# Substitutions in a nanobody directed at a barstar domain-containing protein

The target was a barstar (barnase inhibitor) domain-containing protein from Streptomycetaceae.

Target sequence: MTHSERDGELTVDLRGAAVGTLEDFWDAVAAPCALPGWFGRNLDAWADALNGGGVSAVVDGHTLVVHADRRGLFAGDRPEARALAAVFEEGRHRLVVHPEGG

Starting nanobody, numbered sequentially along the chain: QVQLQESGGGLVQPGGSLRLSCAASGFTISDAHMSWVRQAPGEGREWVSSIRADGGRTFYAKSVKGRFTIARDNVKNTLYLLMDSLKSDDTAVYYCAKRVSDGGEPDISWGQGTQVTVSS

The predicted pose of the binder on its target:
């Protein structure tokens, strides 16, 4: 996985990464988003961080754009993936799930 | 000057209930995102619950969801944590936190904490 900062956006690219569970997702975003050790590692904590603020200066200072493949956690129609997407949809941050094409 | 003062902690038996209070001064509690965070002996801090300024939407850690309720009283300028079905794992110092997001560094103000001890 990779990440970059440019013009107020923080891009976290999970394409090609082994993200099969929400736990894998928290592991993948923790460093790029500078999540503190007390981060609660569930959907409520993520919503609190993204839409409530005051958890990470990096998240607060950027529009987060996460790119993922339609694989693993994001394969099919998994309830936890839908719930994760709903958190992004509530605010300014974006989750982009790319069609399986390669 | 933002001040947060927690109270209401104590010693309870497993299955018991407590209500924690956080009296706020120096700001209007309904204008802030507020959180409870706890720290058990020898452990790092663990987020417990938050309530948003706008709309009052609430959020809970997995370990407390369904047992704890975060609430605020805007007349008394006080944040609460209502704790039911307490377990020994809930033993910790509980901190109230004021959070502000303004697109820069997080501005977190912490209280001094109140001890909750659940004795088996």
């Amino acid at each position: 996985m990779t990440h970059s900062e440019r013009d107020g956006e923080l891009t976290v690219d999970l394409r090609g990464a082994a993200v099969g569970t929400l736990e894998d997702f928290w592991d993948a975003v923790a460093a790029p988003c500078a999540l503190p050790g007390w981060f609660g590692r569930n959907l409520d904590a993520w919503a609190d961080a993204l839409n409530g603020g005051g958890v990470s200066a990096v998240v607060d200072g950027h529009t987060l754009v996460v790119h993922a493949d339609r694989r693993g956690l994001f394969a099919g129609d998994r309830p936890e993936a839908r719930a994760l997407a709903a958190v992004f949809e509530e605010g300014r941050h974006r989750l982009v799930v790319h069609p399986e094409g390669g | 000057q933002v001040q947060l003062q927690e109270s209401g902690g104590g010693l309870v038996q497993p299955g018991g209930s407590l209500r924690l209070s956080c009296a706020a001064s120096g700001f209007t509690i309904s204008d802030a995102h507020m959180s409870w965070v706890r720290q058990a002996p020898g452990e790092g801090r663990e987020w417990v619950s938050s309530i948003r300024a706008d709309g009052g939407r609430t959020f809970y850690a997995k370990s407390v969801k369904g047992r704890f309720t975060i609430a605020r009283d805007n007349v008394k300028n006080t944040l609460y944590l209502l704790m039911d079905s307490l377990k020994s794992d809930d033993t910790a110092v509980y901190y109230c936190a004021k959070r502000v997001s303004d697109g820069g560094e997080p501005d977190i103000s912490w209280g001094q904490g109140t001890q909750v001890t659940v004795s088996s």

All structures and binding effects described here were computed, and none was measured.

1. The first candidate carried I108W in CDR3. The starting design could not be placed reliably on the target, so the contacts of I108 were unknown. As a result of I108W, predicted affinity decreased. The larger aromatic side chain yielded no dependable binding mode either, and the starting design remained the current lead.

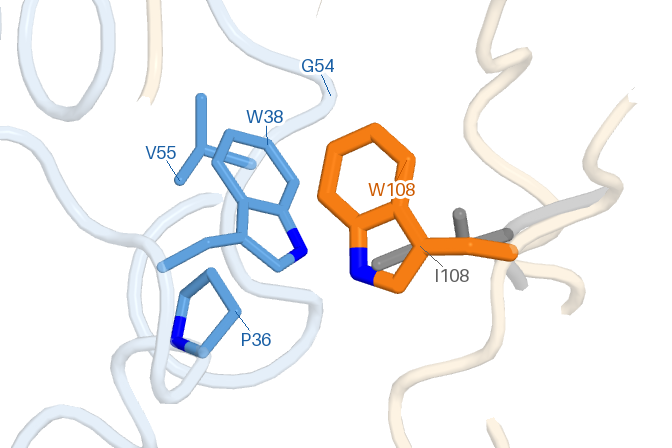
I108W with the earlier binder superimposed on the variant's pose, showing the old side chain in gray, the new one in orange and target P36, W38, G54 and V55 in blue. Dashes in these pictures mark polar contacts in a single prediction; the text follows the consensus of the predictions, so the two can differ.

2. R57G/S101F/E105G removed charges from CDR2 and CDR3 and added an aromatic ring to CDR3, all at positions without known partners. This variant was predicted to be a worse binder than the current lead. Its placement remained uncertain, and the effects of the three substitutions could not be separated.

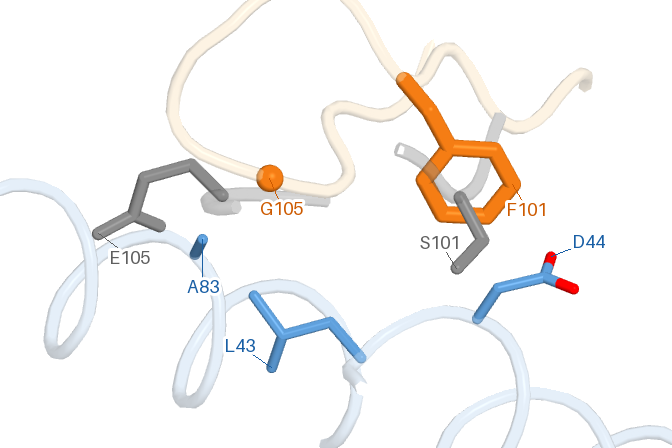
S101F and E105G near target L43, D44 and A83, with the earlier binder superimposed on the variant's pose.

3. H33L exchanged a polar CDR1 ring, whose contacts were likewise unknown, for an aliphatic side chain. Here the substitution lowered predicted binding. No reliable complex emerged to explain the loss, and H33 was retained.

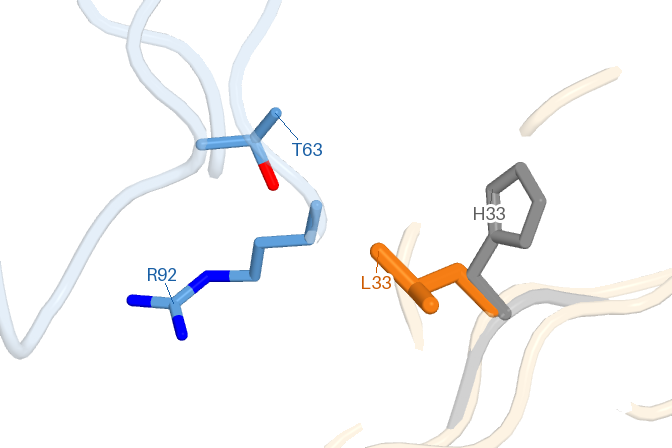
H33L near target T63 and R92, with the earlier binder superimposed on the variant's pose.

4. R52F replaced a CDR2 arginine of undetermined contacts. The variant's affinity was estimated to be far higher than that of the current lead. The nanobody now adopted a well-defined position, with F52 lying against target D48, N51 and G52. Glycine leaves the helical backbone exposed, and a flat ring probably suited this surface better than a long, flexible cation. The candidate became the current lead.

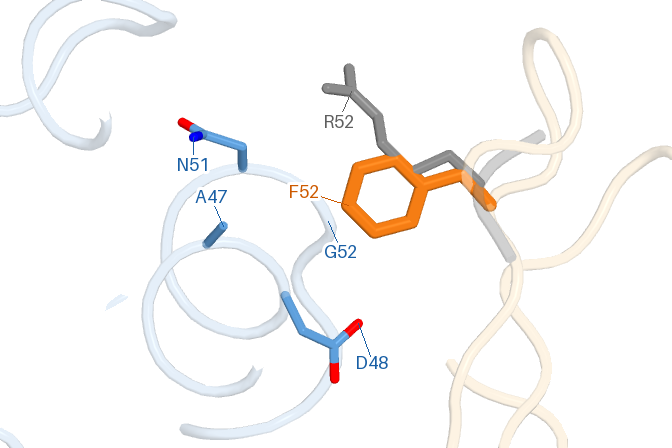
R52F beside target A47, D48, N51 and G52.

5. S50H altered a CDR2 serine that hydrogen-bonded to target D48. There was reason to expect that it made binding much weaker, and it was not kept. The variant could no longer be placed with confidence. Histidine can also donate a hydrogen bond, but its ring may not have fitted where the small hydroxyl did.

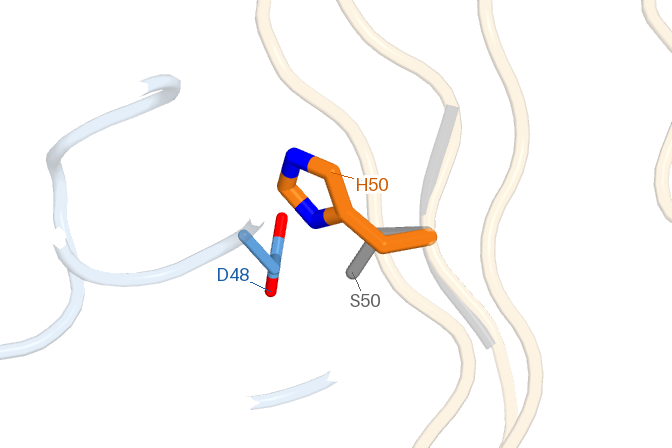
S50H beside target D48, with the variant superimposed on the earlier design's pose.

6. S50Y replaced the same serine, the partner of target D48, with another hydroxyl-bearing residue. Carrying S50Y, the nanobody was predicted to bind far less readily, so serine stayed. No trustworthy complex was obtained. Tyrosine holds its hydroxyl much farther from the backbone, and it probably crowded the target without reproducing the original bond.

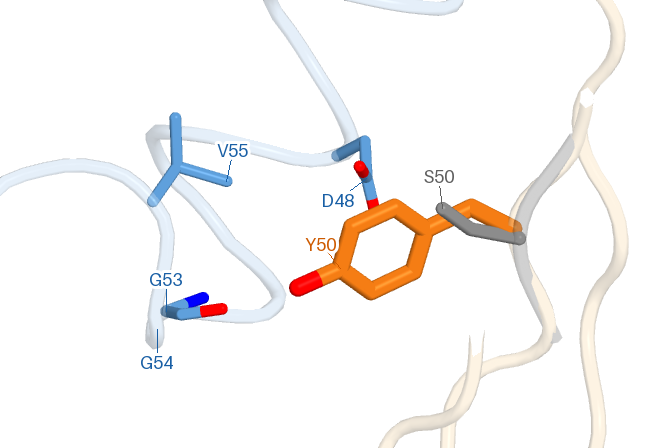
S50Y near target D48, G53, G54 and V55, with the variant superimposed on the earlier design's pose.

7. F52Y/R57T/P106N changed three contacting residues: F52 lay against target D48, N51 and G52, R57 formed a salt bridge with target E90, and P106 in CDR3 rested on target G54 and A57. As a result, computed affinity decreased, and the set was discarded. Y52 preserved the ring's packing and added hydrogen bonds to the backbone of target A47, D48 and G52, but T57 and N106 made no lasting contacts. These losses may have outweighed the new bonds, although no substitution was tested alone.

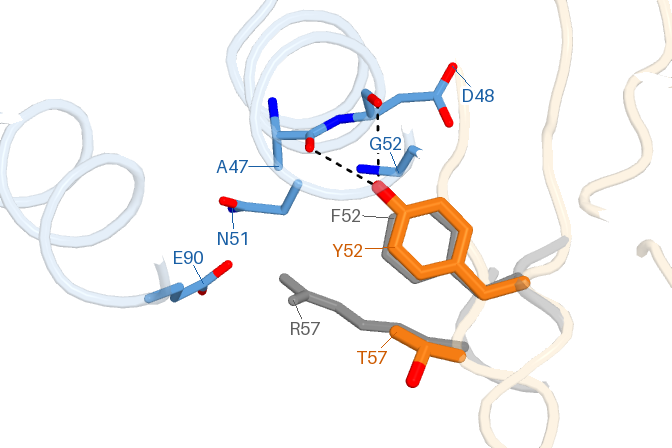
F52Y and R57T with target A47, D48, N51, G52 and E90.

8. F59N replaced a CDR2 phenylalanine that covered target D44, A47 and D48. This variant was modelled as a far worse binder than the current lead and had no well-defined position on the target. Those three target residues share one face of a helix, and a small polar amide probably could not replace the broad surface that the ring laid across them.

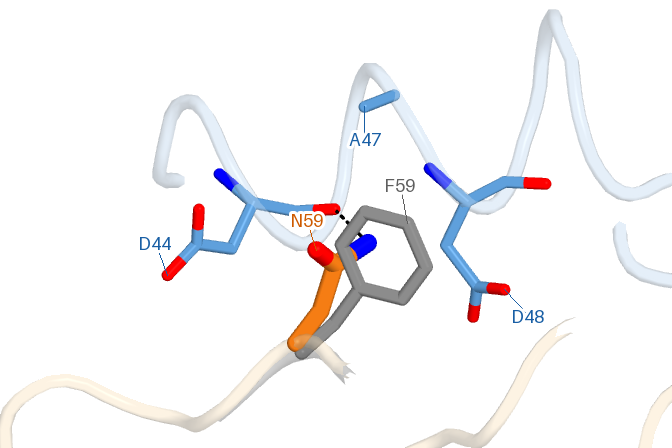
F59N beside target D44, A47 and D48.

9. S101L enlarged a CDR3 serine that only grazed target G52. Here the substitution lowered predicted binding and was not adopted. L101 did reach target D60, but a hydrophobic side chain against a carboxylate may have displaced water without offering a polar partner in return.

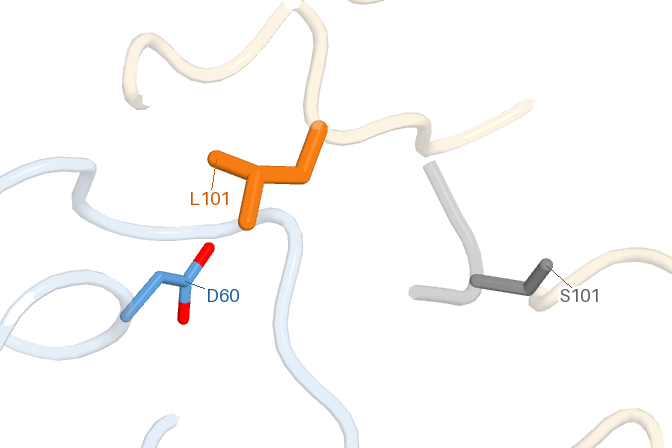
S101L beside target D60, with the earlier binder superimposed on the variant's pose.

10. F59D/R99K/P106A altered the ring covering target D44, A47 and D48, the proline on target G54 and A57, and R99 in CDR3. This arginine formed a salt bridge with target D48 and hydrogen bonds to the backbone of target D48 and G53. The variant's affinity was estimated to be far lower than that of the current lead, and its binding mode was unresolved. Repulsion between D59 and the target's aspartates was one plausible cause, but any of the three substitutions could have contributed.

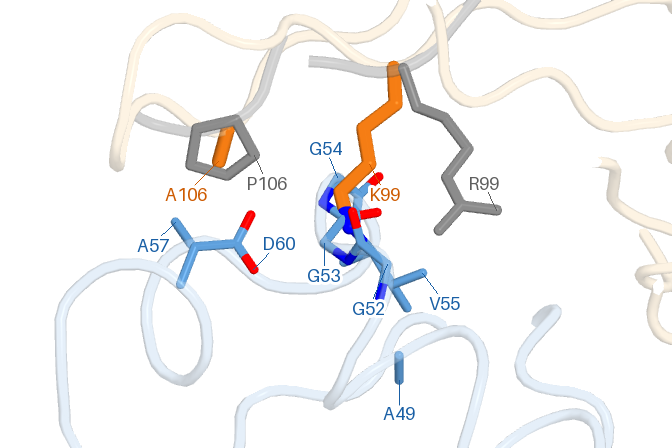
R99K and P106A near target A49, G52 to V55, A57 and D60, with the variant superimposed on the earlier design's pose.

11. E105Q neutralized a CDR3 glutamate that had no persistent contact with the target. There was reason to expect that it left binding about as strong as before. Q105 found no stable partner either, which suggested that this charge mattered little. The current lead kept E105.

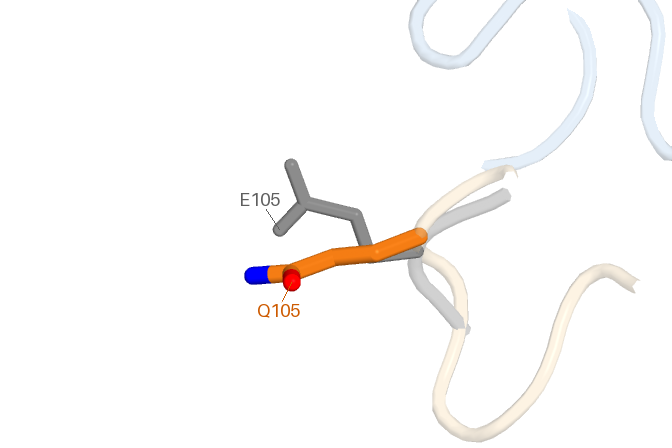
E105Q, with no target residue near enough to be drawn.

12. S50W put the largest side chain in place of the serine bonded to target D48. With S50W, the nanobody was predicted to bind far less readily, and the candidate was dropped. As with histidine and tyrosine, the complex lost its definition. Together the three results suggested that position 50 had little spare room, though they did not distinguish crowding from loss of the hydrogen bond.

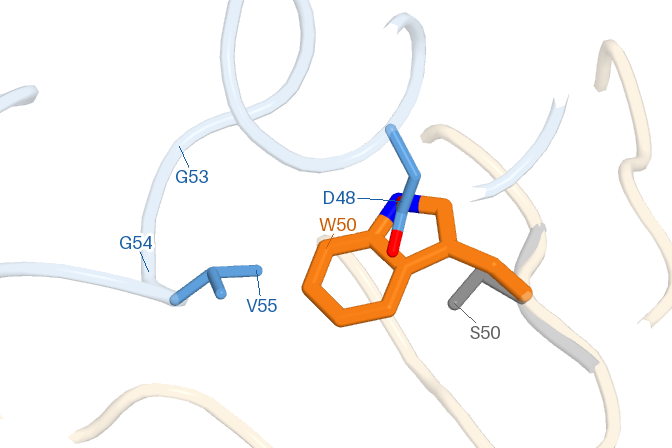
S50W near target D48, G53, G54 and V55, with the variant superimposed on the earlier design's pose.

13. F59N/V100E/I108H made three hydrophobic positions polar. F59 covered target D44, A47 and D48, V100 in CDR3 brushed target G53 and G54, and I108 leaned on target W38. As a result of these substitutions, predicted affinity fell sharply, and the current lead was unchanged. No reliable placement remained. F59N alone had produced a large loss, so little could be inferred about the other two.

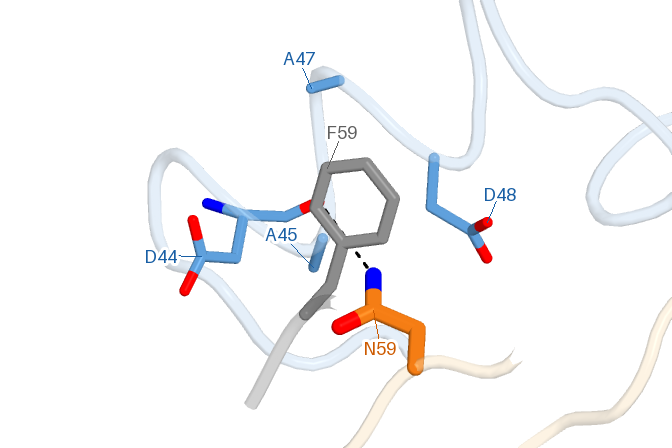
F59N with target D44, A45, A47 and D48.

14. R57Y replaced the CDR2 arginine that paired with target E90. Here the substitution greatly lowered modelled binding, and R57 was retained. The variant's contacts could not be assigned, but a neutral tyrosine cannot form the salt bridge. That pairing therefore seemed important, in keeping with the decline of the candidate containing R57T.

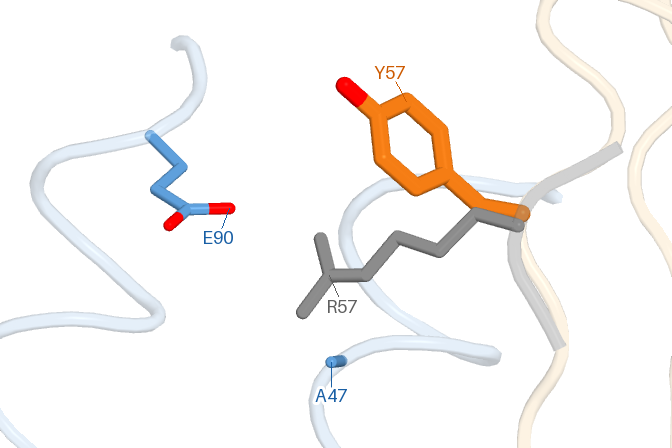
R57Y near target A47 and E90.

15. D54G/V100S/E105Q removed two acidic side chains without stable target contacts, D54 in CDR2 and E105 in CDR3, and changed the valine that brushed target G53 and G54. The variant's affinity was estimated to be higher than that of the current lead, which it replaced. The nanobody's G54 made no lasting contact, while S100 and Q105 only skimmed target G54 and A57, respectively, so contacts did not explain the gain. Less negative charge may have helped near an acidic target. E105Q alone had made little difference, which pointed to the other substitutions or to the combination.

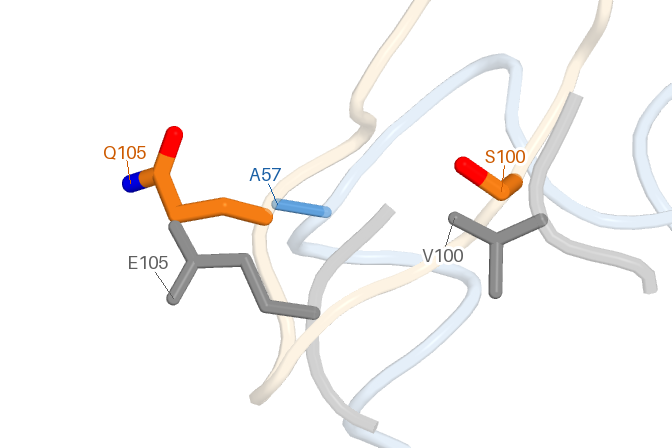
V100S and E105Q with target A57.

16. I29F enlarged a CDR1 residue that had no sustained contact with the target. The variant was predicted to be a better binder and became the current lead. F29 did not engage the target either. It may have steadied CDR1 by packing within the nanobody, but the interface offered no explanation.

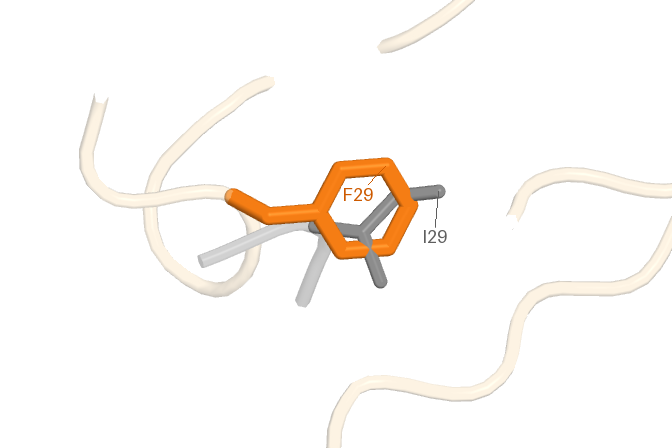
I29F, with no target residue near enough to be drawn.

17. R99K conserved the charge of the arginine that held target D48 by a salt bridge and the backbone of target D48 and G53 by hydrogen bonds. There was reason to expect that it made binding much weaker, so R99 stayed. K99 kept the salt bridge and lay against target G54, but the backbone bonds disappeared, as did the packing of the nanobody's F59 on target D48. Charge alone was apparently insufficient without the guanidinium group, which can reach several acceptors at once.

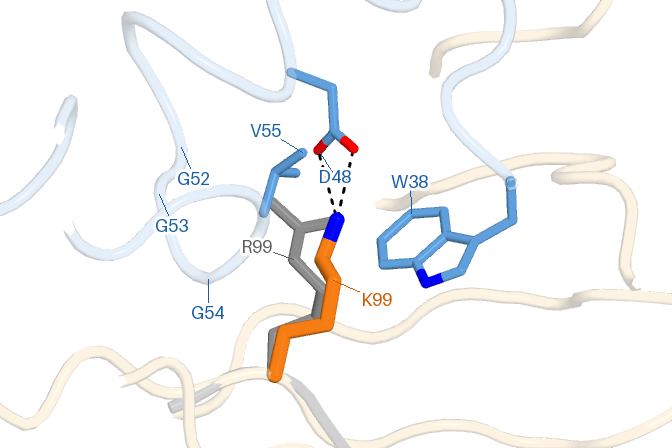
R99K among target W38, D48 and G52 to V55.

18. F52N removed the ring lying against target D48, N51 and G52. Bearing F52N, the nanobody was expected to bind far less readily, and the substitution was rejected. N52 had no stable partner, and R99 lost its bond to the backbone of target D48, although H33 gained a hydrogen bond to that residue. The ring probably both supplied packing and helped keep neighboring contacts aligned.

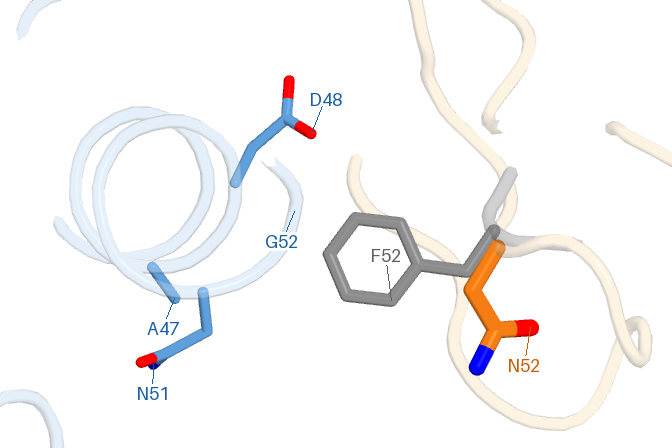
F52N beside target A47, D48, N51 and G52.

19. R99N put a short, neutral amide in place of the arginine bonded to target D48 and G53. As a result, computed affinity decreased steeply, and the current lead stood. The complex could not be modelled reliably. Asparagine lacked the charge for the salt bridge and probably the reach for the backbone bonds.

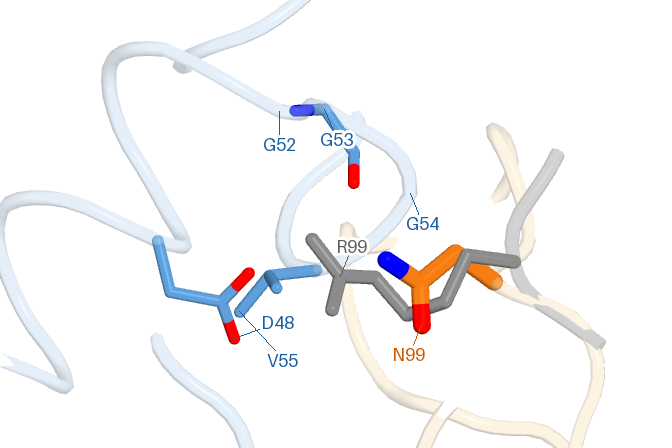
R99N near target D48 and G52 to V55, with the variant superimposed on the earlier design's pose.

The best design overall was candidate 16, which carried I29F/R52F/D54G/V100S/E105Q. It had a confidently modelled interface and was predicted to bind far better than the starting nanobody.

Final sequence: QVQLQESGGGLVQPGGSLRLSCAASGFTFSDAHMSWVRQAPGEGREWVSSIFAGGGRTFYAKSVKGRFTIARDNVKNTLYLLMDSLKSDDTAVYYCAKRSSDGGQPDISWGQGTQVTVSS

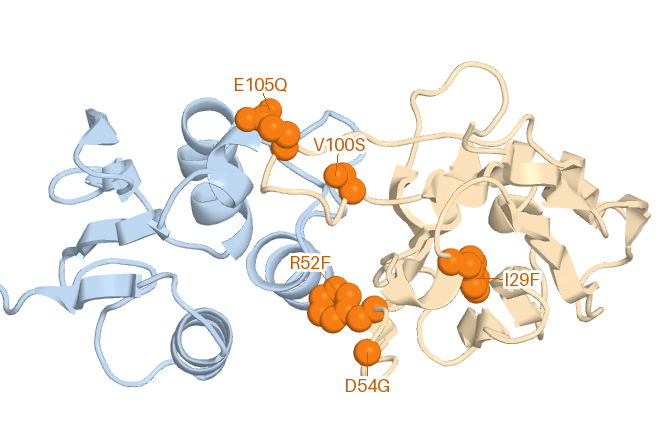
The whole final complex, with the target in pale blue, the binder in pale orange and the side chains that differ from the start as orange spheres.

Taken together, the predictions favored a binder organized around target D48 and its helix. Four nanobody residues met this aspartate: a small hydrogen-bond donor at position 50, aromatic rings at 52 and 59, and an arginine at 99 that also bonded to the target backbone. A positive charge was favored at 57, where arginine paired with target E90. In the final model, the nanobody's H33 bonded to the backbone of target G52, and its P106 rested on target G54, S56 and A57, though neither was varied alone once the binding mode was defined.

The modelled interface also drew on framework residues, none of which was varied. The nanobody's V37, W47 and W110 joined I108 of CDR3 in a hydrophobic surface for target W38, and W47 extended over target G40, D44 and A45. Framework Y60 made backbone hydrogen bonds to target N42 and D44, and framework K65 formed a salt bridge with target D44.

Away from the main contacts, the predictions favored phenylalanine at 29 and the D54G/V100S/E105Q combination, for uncertain reasons. They disfavored bulky rings at 50, arginine or asparagine at 52, a small polar residue at 59, loss of the charge at 57, leucine at 101, and replacement of the arginine at 99, even by lysine.